The target was an O-methyltransferase from Selenomonadaceae.

Target sequence, possibly a single domain: METLLKEMEEYAAVRHVPIINEQERSAFCRIVQDFCPHRILEIGTAIGYSALLLARCAADDACVTTLERSEERAEQAQKYIARSPYASCIKIHVGDAGKLLQQENIRAGAPYDLVFIDAAKGQYPDYFAKALPLLADHAVLLADNVLFRGYVRSEQKIPHRYRTMVNRLREYLCLAAETPGCHTDILENGDGLAVTRWDRTAEASTTERGRNHAEKA

Starting minibinder sequence: MDLLEYIELLRRLFRLIDDEDADYGDDRIRREIIDLFDQLIDFLESGEFPGYADDHAETLRRYRDRFRRADSGEERRRVLREYQRRSLRNRIRR

Predicted structure:
């Protein structure tokens, strides 16, 4: 397994394919191991590097559903995954993630107890909104590179080429902070990993005495 | 209104905050933002998330009231930027 992962790292470096960076790999794997997910949805397969990490770190019976826009990258990911012990538990779907998240085959795989977002940063808020109804009652959302070289929280002028992306990452983090049922921490290793814990049942099980409606009548 | 509608209202609010061309002296834009706050507060206070809603609704109410009381477009923008920065700051861990 480690020989395969090392080969994939070298391939990604030579071909300029984005994969989870070394600064975040250890923290990422620990979070996945500690949560021990069984049904994983990944948005952004690339060459399959994080899909393999997810499968290795998850529960023994875990299934990984991973979405990739590029047919060429998905074909390369399939070749690498086929050489791993996880070939039977990782399924790649090719297409636009925003559309795929609304398709029956992806929705039928729900509920997902872990979602990993590592794709088009300008689409993170859309991915958040579309993934949330697919979550199990207790789940975790992971979003990679949410601080983007520090620009997301910077008071300095944002280079024009990054302005839309930075604004969408800010929007994502605000959604993750302000959506009921979500509790979000950001790990600053590398370019920031947002860790959102989702708990639908804890919010639904809050006592009736906590309701504000009667006090405002 | 359901949770997905709440999320879409949040998305609209934060996109307006980031819109450098938005004129908060314009009554139409000002009323839209107050209406967004009101709808978000109504969902939190009347929805199925009462434990979550107490602190979040009160926070939204404070920023809405500061926005309403502000006397200039510049002051209104500053209020909204403070709300955004609060949301961005509160979850950094190492």
């Amino acid at each position: 397994m480690e020989t395969l992962l090392k080969e994939m790292e070298e391939y990604a470096a030579v071909r300029h394919v984005p994969i989870i960076n070394e600064q975040e790999r250890s923290a990422f794997c620990r979070i996945v191991q500690d949560f021990c997910p069984h049904r994983i949805l990944e948005i952004g397969t690339a060459i399959g590097y994080s899909a393999l990490l997810l499968a290795r770190c998850a529960a023994d019976d875990a299934c990984v559903t991973t979405l990739e826009r590029s047919e060429e990258r998905a074909e390369q990911a399939q070749k690498y995954i086929a050489r791993s012990p996880y070939a039977s538990c990782i399924k790649i779907h090719v297409g636009d993630a925003g559309k795929l998240l609304q398709q029956e085959n992806i929705r039928a795989g729900a509920p997902y107890d872990l979602v990993f977002i590592d794709a088009a940063k300008g689409q993170y808020p859309d991915y958040f909104a579309k993934a949330l109804p697919l979550l199990a009652d207790h789940a975790v959302l992971l979003a990679d590179n949410v601080l983007f070289r520090g620009y997301v929280r910077s008071e300095q002028k944002i280079p024009h080429r990054y302005r839309t992306m930075v604004n969408r990452l800010r929007e994502y983090l605000c959604l993750a902070a302000e959506t009921p049922g979500c509790h979000t921490d950001i790990l600053e290793n590398g370019d920031g990993l947002a860790v959102t814990r989702w708990d639908r049942t804890a919010e639904a099980s809050t006592t009736e005495r906590g309701r504000n409606h009667a006090e405002k009548a | 209104m359901d949770l997905l509608e709440y999320i879409e209202l949040l998305r609209r609010l934060f996109r307006l905050i980031d819109d450098e061309d938005a004129d908060y002296g314009d009554d139409r834009i000002r009323r839209e933002i107050i209406d967004l706050f009101d709808q978000l507060i109504d969902f939190l206070e009347s929805g199925e998330f009462p434990g979550y809603a107490d602190d979040h609704a009160e926070t939204l109410r404070r920023y809405r009231d500061r926005f309403r009381r502000a006397d200039s477009g510049e002051e209104r923008r500053r209020v909204l930027r403070e709300y955004q920065r609060r949301s961005l700051r509160n979850r950094i861990r190492r």

All structures here were modeled, and every effect on binding is a prediction drawn from them rather than a measurement.

## Mutant 1

With Phe14Tyr/Ala53Ser/Arg61Tyr, binding was predicted to be poorer than for the starting sequence, which remained the working design. Phe14, in the binder's first helix, had packed against the target's Cys174 and Glu178. Tyrosine kept Cys174 but traded Glu178 for Glu171 as the binder shifted. Its hydroxyl may have fitted awkwardly, although the other changes, neither in steady contact with the target, could also have contributed.

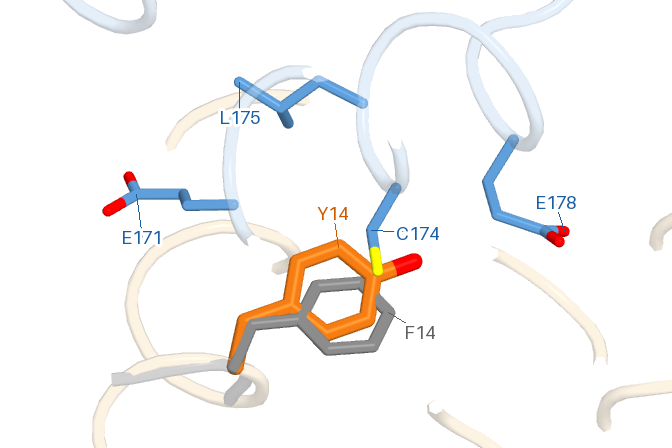
Phe14Tyr, with the old side chain in gray, the new in orange, and the target's Glu171, Cys174, Leu175 and Glu178 in blue. The close-ups each come from a single predicted structure, whose polar contacts are dashed; the text goes by what most predictions agree on, which may be fewer bonds.

## Mutant 2

When Asp18Arg/Gly47Ala/Asp54Gln was introduced, the modeled complex was weaker. Like the aspartate, Arg18 touched the target's Asn167. It added a salt bridge to Glu171 but brought positive charge near Arg168, and the binder's Arg15 stopped packing against both. Crowding of like charges may have outweighed the new bridge. Ala47 and Gln54 made no lasting contact.

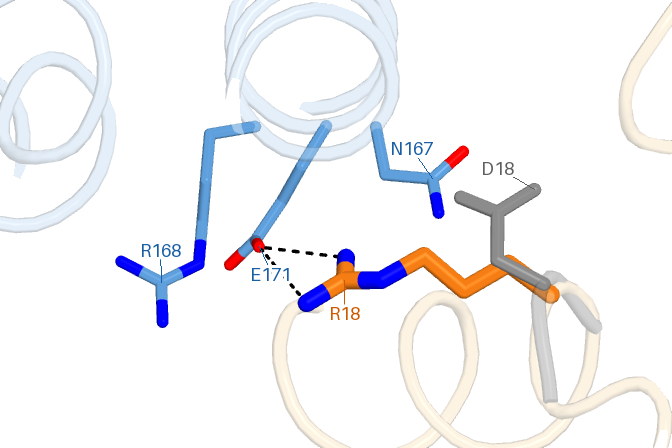
Asp18Arg beside the target's Asn167, Arg168 and Glu171.

## Mutant 3

The Arg15Ser/Arg91Trp/Ile92Thr mutant was computed to be a worse binder than the working design. Serine was too short to keep Arg15's salt bridge with the target's Glu171. Near the binder's C-terminus, Trp91 lost the backbone hydrogen bond to the target's Ile186, and Thr92 gave up most of isoleucine's packing against Arg153, Ile186 and Glu188. Either region could have accounted for the decline.

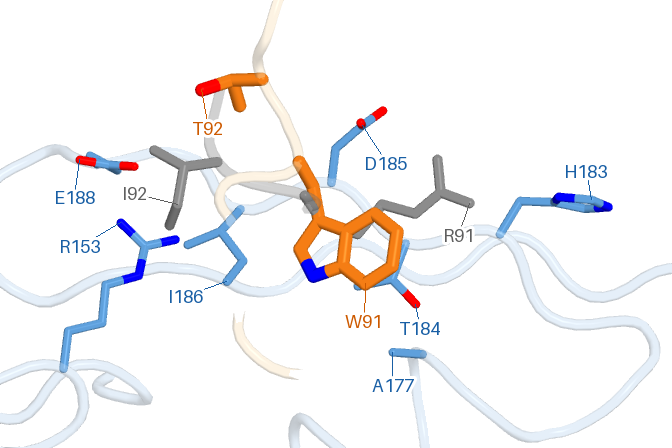
Arg91Trp/Ile92Thr near the target's Arg153, Thr184, Asp185, Ile186 and Glu188.

## Mutant 4

With Glu8Gln/Leu10Ser/Tyr83Leu, binding was expected to be poorer. The binder's Leu10 had rested on the target's Leu175 and Glu178, whereas the small, polar serine only grazed Leu175. Lost hydrophobic packing was the likeliest cause, since binder positions 8 and 83 had only marginal contacts to begin with.

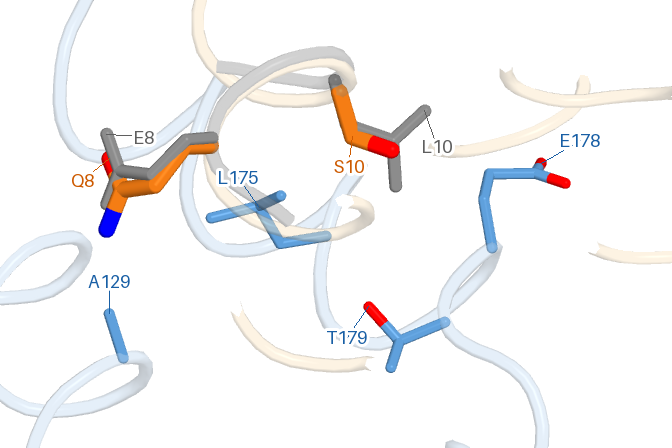
Glu8Gln/Leu10Ser with the target's Ala129, Leu175, Glu178 and Thr179.

## Mutant 5

Introducing Leu88Met/Arg93Lys/Arg94His left the predicted strength of the complex about the same, and the changes were not kept. In the binder's tail, Lys93 preserved the salt bridge to the target's Asp185 and the backbone hydrogen bonds to Ile186 and Glu188, suggesting that either basic residue could serve. Met88 lost the target's Leu173 and Cys174 but gained a backbone hydrogen bond to Arg153. His94 made little contact.

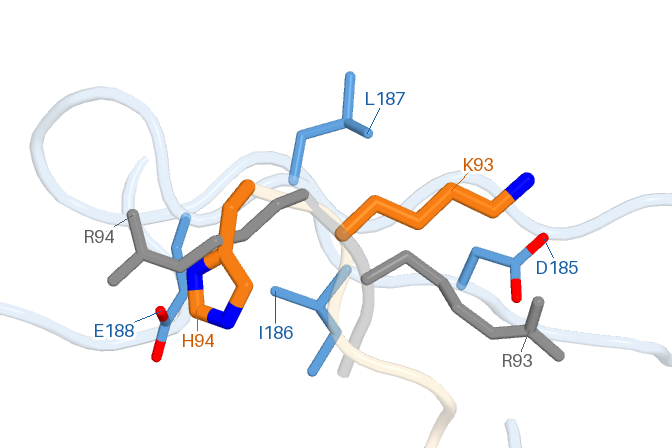
Arg93Lys/Arg94His along the target's Asp185, Ile186, Leu187 and Glu188.

## Mutant 6

The Arg11Lys/Glu45Pro/Tyr52Arg mutant was predicted to bind about as well as the working design, which was retained. Lys11 lost arginine's salt bridges to the target's Asp126 and Glu171, keeping only Leu175. Arg52 lost tyrosine's packing on the target's Pro180 and Glu203, and position 45 stayed out of contact. The binder shifted, however, and its Pro50 met the target's Gly181, Trp198 and Arg200, perhaps offsetting these losses.

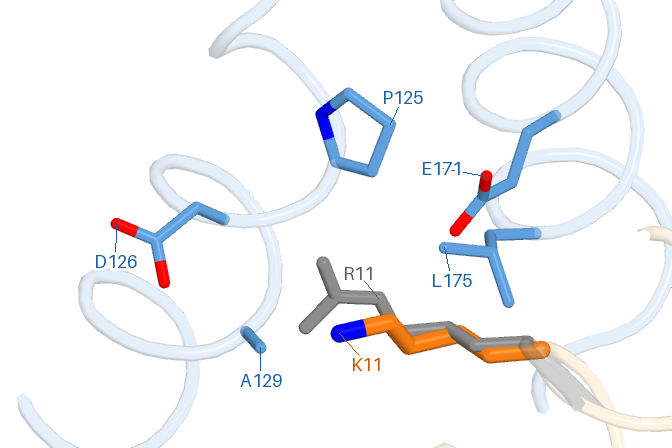
Arg11Lys facing the target's Pro125, Asp126, Glu171 and Leu175.

## Mutant 7

With Tyr6Ser/Ile7Thr/Tyr83Asn, predicted binding was far poorer. The binder's Tyr6 had packed on the target's Pro180 and hydrogen-bonded to the backbone of Glu178, and serine did neither. Thr7 left the target's Leu175 and Thr179 for Phe128, Ala129 and Leu132, placing a hydroxyl among nonpolar groups. Asn83 lost only a faint contact, so the damage probably arose in the first helix.

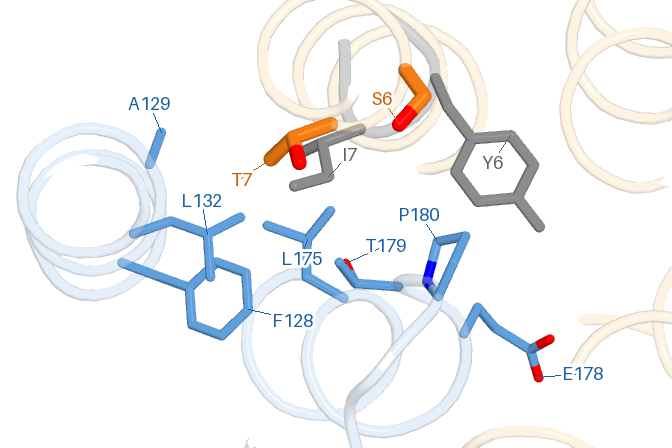
Tyr6Ser/Ile7Thr with the target's Phe128, Leu132, Leu175, Glu178 and Pro180.

## Mutant 8

When Asp18Asn/Gly51Arg/Leu60Trp was introduced, the modeled complex was tighter, and this mutant became the working design. In the binder's third helix, Trp60 reached the target's Glu178, which leucine had not, and Arg51 made a backbone hydrogen bond to Glu203, which glycine had scarcely touched. The uncharged Asn18 moved from the target's Asn167 to Arg170 as the binder repositioned. Greater involvement of the third helix plausibly helped, but no single change could be credited.

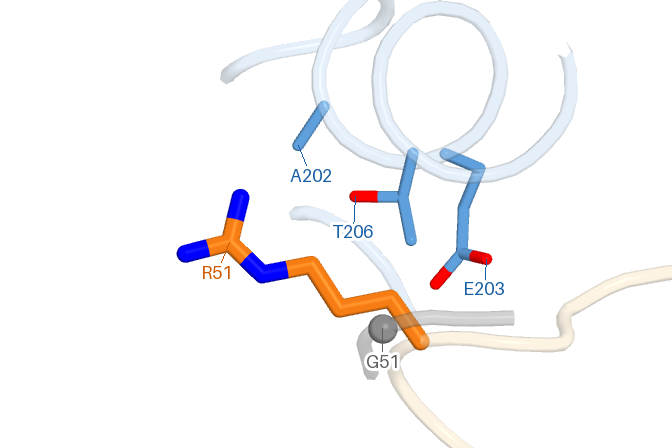
Gly51Arg beside the target's Ala202, Glu203 and Thr206.

## Mutant 9

The Tyr52Ile/Tyr83Asn/Arg94Gln mutant was computed to bind less well than the new working design. The binder's Tyr52 now packed on the target's Glu178 and Pro180 and hydrogen-bonded to Glu178 and Glu203. Isoleucine, shorter and without a hydroxyl, merely brushed Gly181 and His183, suggesting that tyrosine had become important in this arrangement. Asn83 also dropped a hydrogen bond to the target's Glu178, while position 94 remained uninvolved.

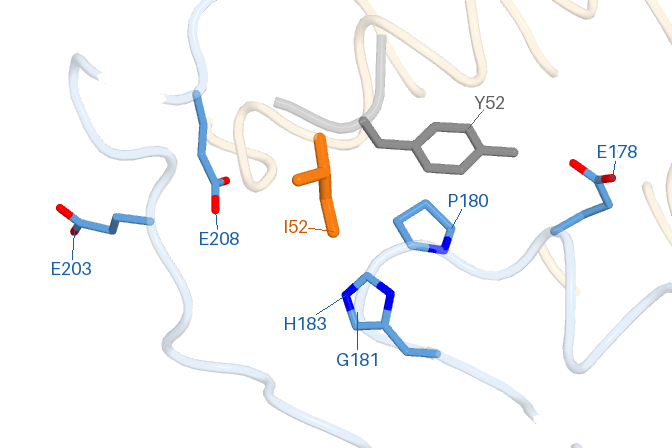
Tyr52Ile near the target's Glu178, Pro180, Gly181, His183 and Glu203.

## Mutant 10

With Tyr6Trp/Asn18Ile/Phe49Ala, binding was expected to be poorer. Trp6 still lay on the target's Pro180, and Ile18 extended its packing from Arg170 to Asn167 and Glu171. Ala49, in a binder loop, lost phenylalanine's contacts with the target's Pro180 and Glu203. Removing that ring may have loosened this end of the interface, where the binder's Leu3 and Leu4 also lost contacts.

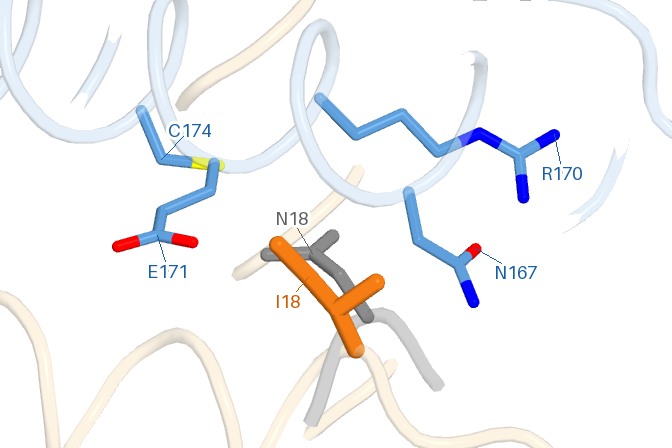
Asn18Ile against the target's Asn167, Arg170 and Glu171.

## Mutant 11

Introducing Arg11Lys/Arg15Lys/Phe49His made the predicted complex much weaker. Despite keeping their charge, the lysines lost the salt bridges to the target's Asp126 and Glu171, respectively. The more polar His49 also left the target's Pro180 and Glu203. Because Arg11Lys had been tolerated in mutant 6, the other changes or the combined losses were more likely responsible.

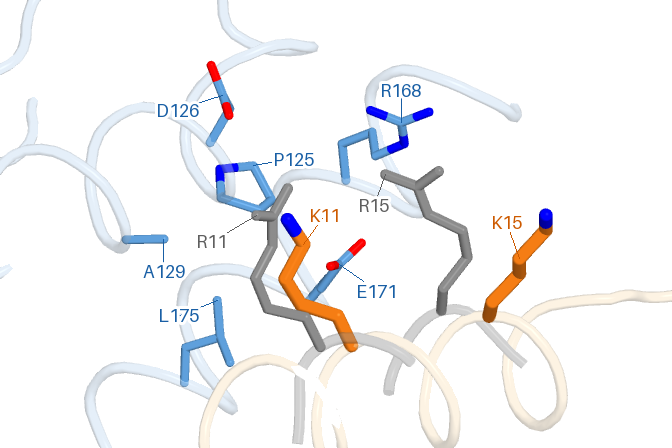
Arg11Lys/Arg15Lys opposite the target's Asp126, Arg168, Glu171 and Leu175.

## Mutant 12

The Glu20Asp/Tyr52Met/Arg91Asn mutant was a worse predicted binder than the working design. Asp20, in a binder loop, moved its salt bridge from the target's Arg170 to Arg163. Met52 still covered the target's Pro180 but lacked tyrosine's hydrogen bonds, and Asn91 no longer packed on Ile186. Nonpolar bulk at position 52 seemed insufficient, although the shorter residue 91 could have shared the blame.

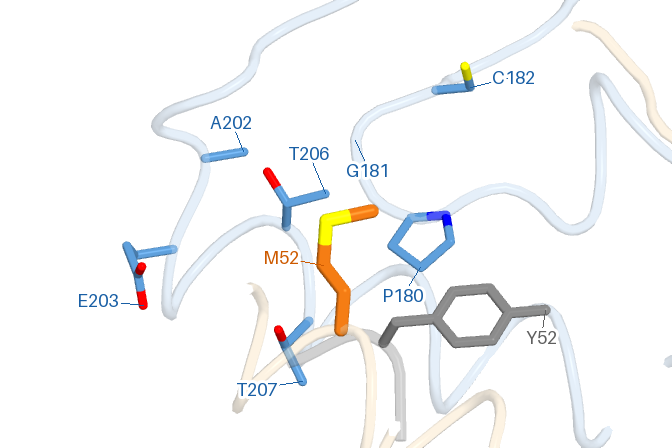
Tyr52Met beside the target's Pro180, Gly181 and Glu203.

## Mutant 13

With Phe14Met/Tyr83Phe/Leu88Ile, binding was predicted to be better, and all three changes entered the working design. In the binder's fourth helix, Leu88 had been touching only the target's Leu173, whereas the branched Ile88 also packed on Arg170 and Cys174. Met14 kept the target's Glu171 and Cys174 but released Leu175 and Glu178, and Phe83 gave up its hydrogen bond to Glu178. A closer fit around Cys174 may have outweighed those losses, though the changes were not tested separately.

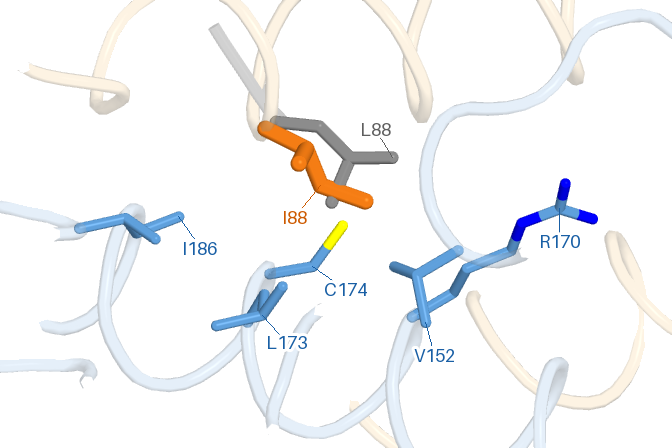
Leu88Ile against the target's Arg170, Leu173 and Cys174.

## Mutant 14

When Tyr6Leu/Asp38Asn/Phe49Glu was introduced, the modeled complex was weaker. Leu6 kept the target's Pro180 but could not hydrogen-bond to the Glu178 backbone. Glu49 lost both Pro180 and Glu203, consistent with a carboxylate suiting neither a proline ring nor another acid. The binder's Tyr52 also lost its hydrogen bonds to Glu178, while position 38 never engaged the target.

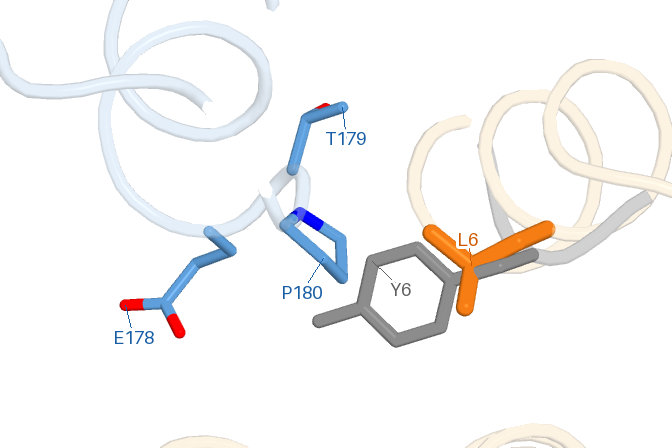
Tyr6Leu with the target's Glu178, Thr179 and Pro180.

## Mutant 15

The Ser87Lys/Arg91Phe/Arg93Met mutant was computed to bind less well than the working design. Lys87 replaced serine's hydrogen bond to the target's Glu178 with a salt bridge. However, Phe91 and Met93 lost their backbone hydrogen bonds to the target's Ile186, along with Arg91's bond to Ala177 and Arg93's salt bridge to Asp185. Nonpolar residues apparently failed to hold the tail against this target strand.

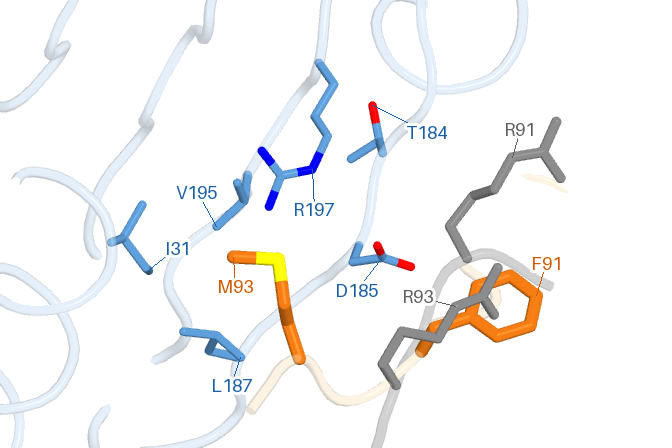
Arg91Phe/Arg93Met near the target's Thr184, Asp185 and Leu187, with the old binder overlaid on the new pose.

## Mutant 16

With Ile7Val/Arg11Glu/Phe43Tyr, binding was expected to be comparable, and the working design was left unchanged. Val7 stayed on the target's Phe128, exchanging Thr179 for Ala129, and Tyr43, like phenylalanine, only skimmed Pro180. Glu11 lost the salt bridges to the target's Asp126 and Glu171 and put negative charge near the latter. The contacts did not explain this tolerance, but as in mutant 6, Arg11 appeared dispensable.

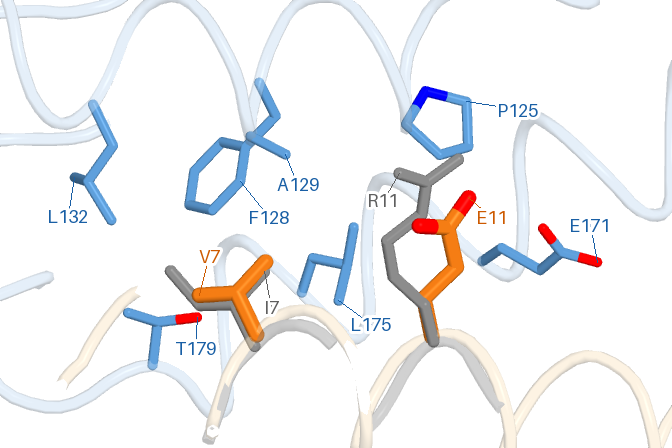
Ile7Val/Arg11Glu with the target's Phe128, Ala129, Glu171 and Thr179.

## Mutant 17

Introducing Leu3Thr/Tyr6Met/Arg51Tyr weakened the predicted complex. The binder's Leu3 had nestled among the target's Leu132, Thr179, Pro180 and Trp198, a largely hydrophobic patch that the smaller threonine hardly reached. Met6 retained Pro180 without the hydrogen bond to Glu178, and Tyr51 lost the backbone bond to the target's Glu203. Each loss could have contributed.

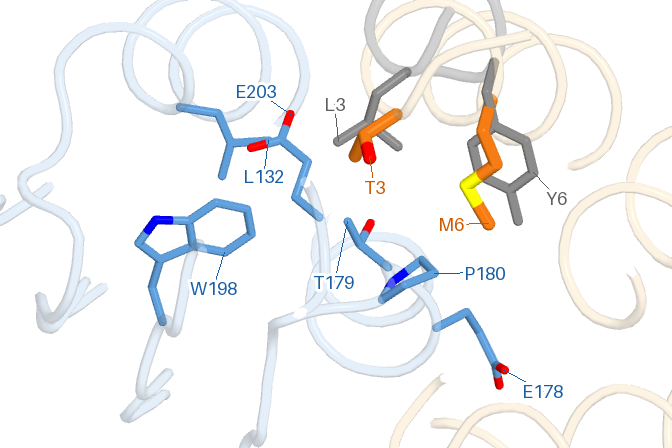
Leu3Thr/Tyr6Met with the target's Leu132, Glu178, Thr179, Pro180 and Trp198.

## The final design

The best design was mutant 13, carrying Phe14Met/Asp18Asn/Gly51Arg/Leu60Trp/Tyr83Phe/Leu88Ile. It was predicted to bind better than the starting sequence, with a confidently modeled interface.

Final sequence: MDLLEYIELLRRLMRLINDEDADYGDDRIRREIIDLFDQLIDFLESGEFPRYADDHAETWRRYRDRFRRADSGEERRRVLREFQRRSIRNRIRR

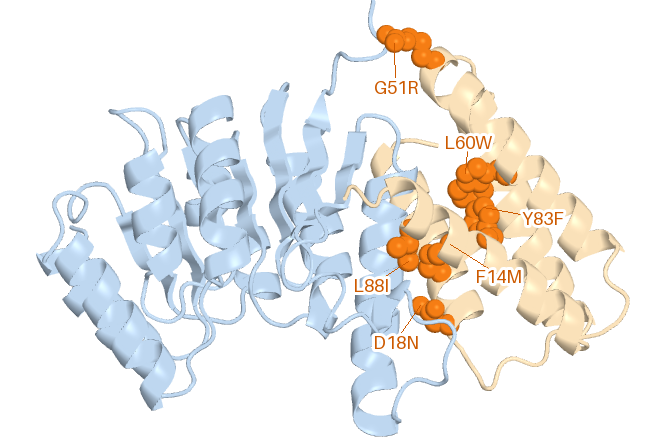
The final complex, with the target in pale blue, the binder in pale orange, and side chains that differ from the start as orange spheres.

Since changes always came in groups, the preferences at individual positions were inferences. The predictions favored hydrophobic side chains along the binder's first helix: leucine at 3 and 10, and isoleucine or valine at 7. They also favored aromatic cover for the target's Pro180, since every mutant replacing Tyr6 or Phe49 fared worse. Around the target's Glu178, they favored groups that could both pack and hydrogen-bond, namely Tyr6, Trp60 and, once the third helix had engaged, Tyr52. Met14 and Ile88 suited the surface around the target's Cys174.

Among polar contacts, the predictions favored Arg15 opposite the target's Glu171, Asn18 near Asn167, and the backbone bond from Arg51 to Glu203. They also favored a tail paired with the target's strand at Ile186, with arginine at 91, isoleucine at 92 and a basic residue at 93 facing Asp185. The binder's Arg11 mattered less than its salt bridges suggested. The models argued against small polar residues at the hydrophobic anchors, extra positive charge near the target's Arg168, and nonpolar replacements for the tail's Arg91 and Arg93.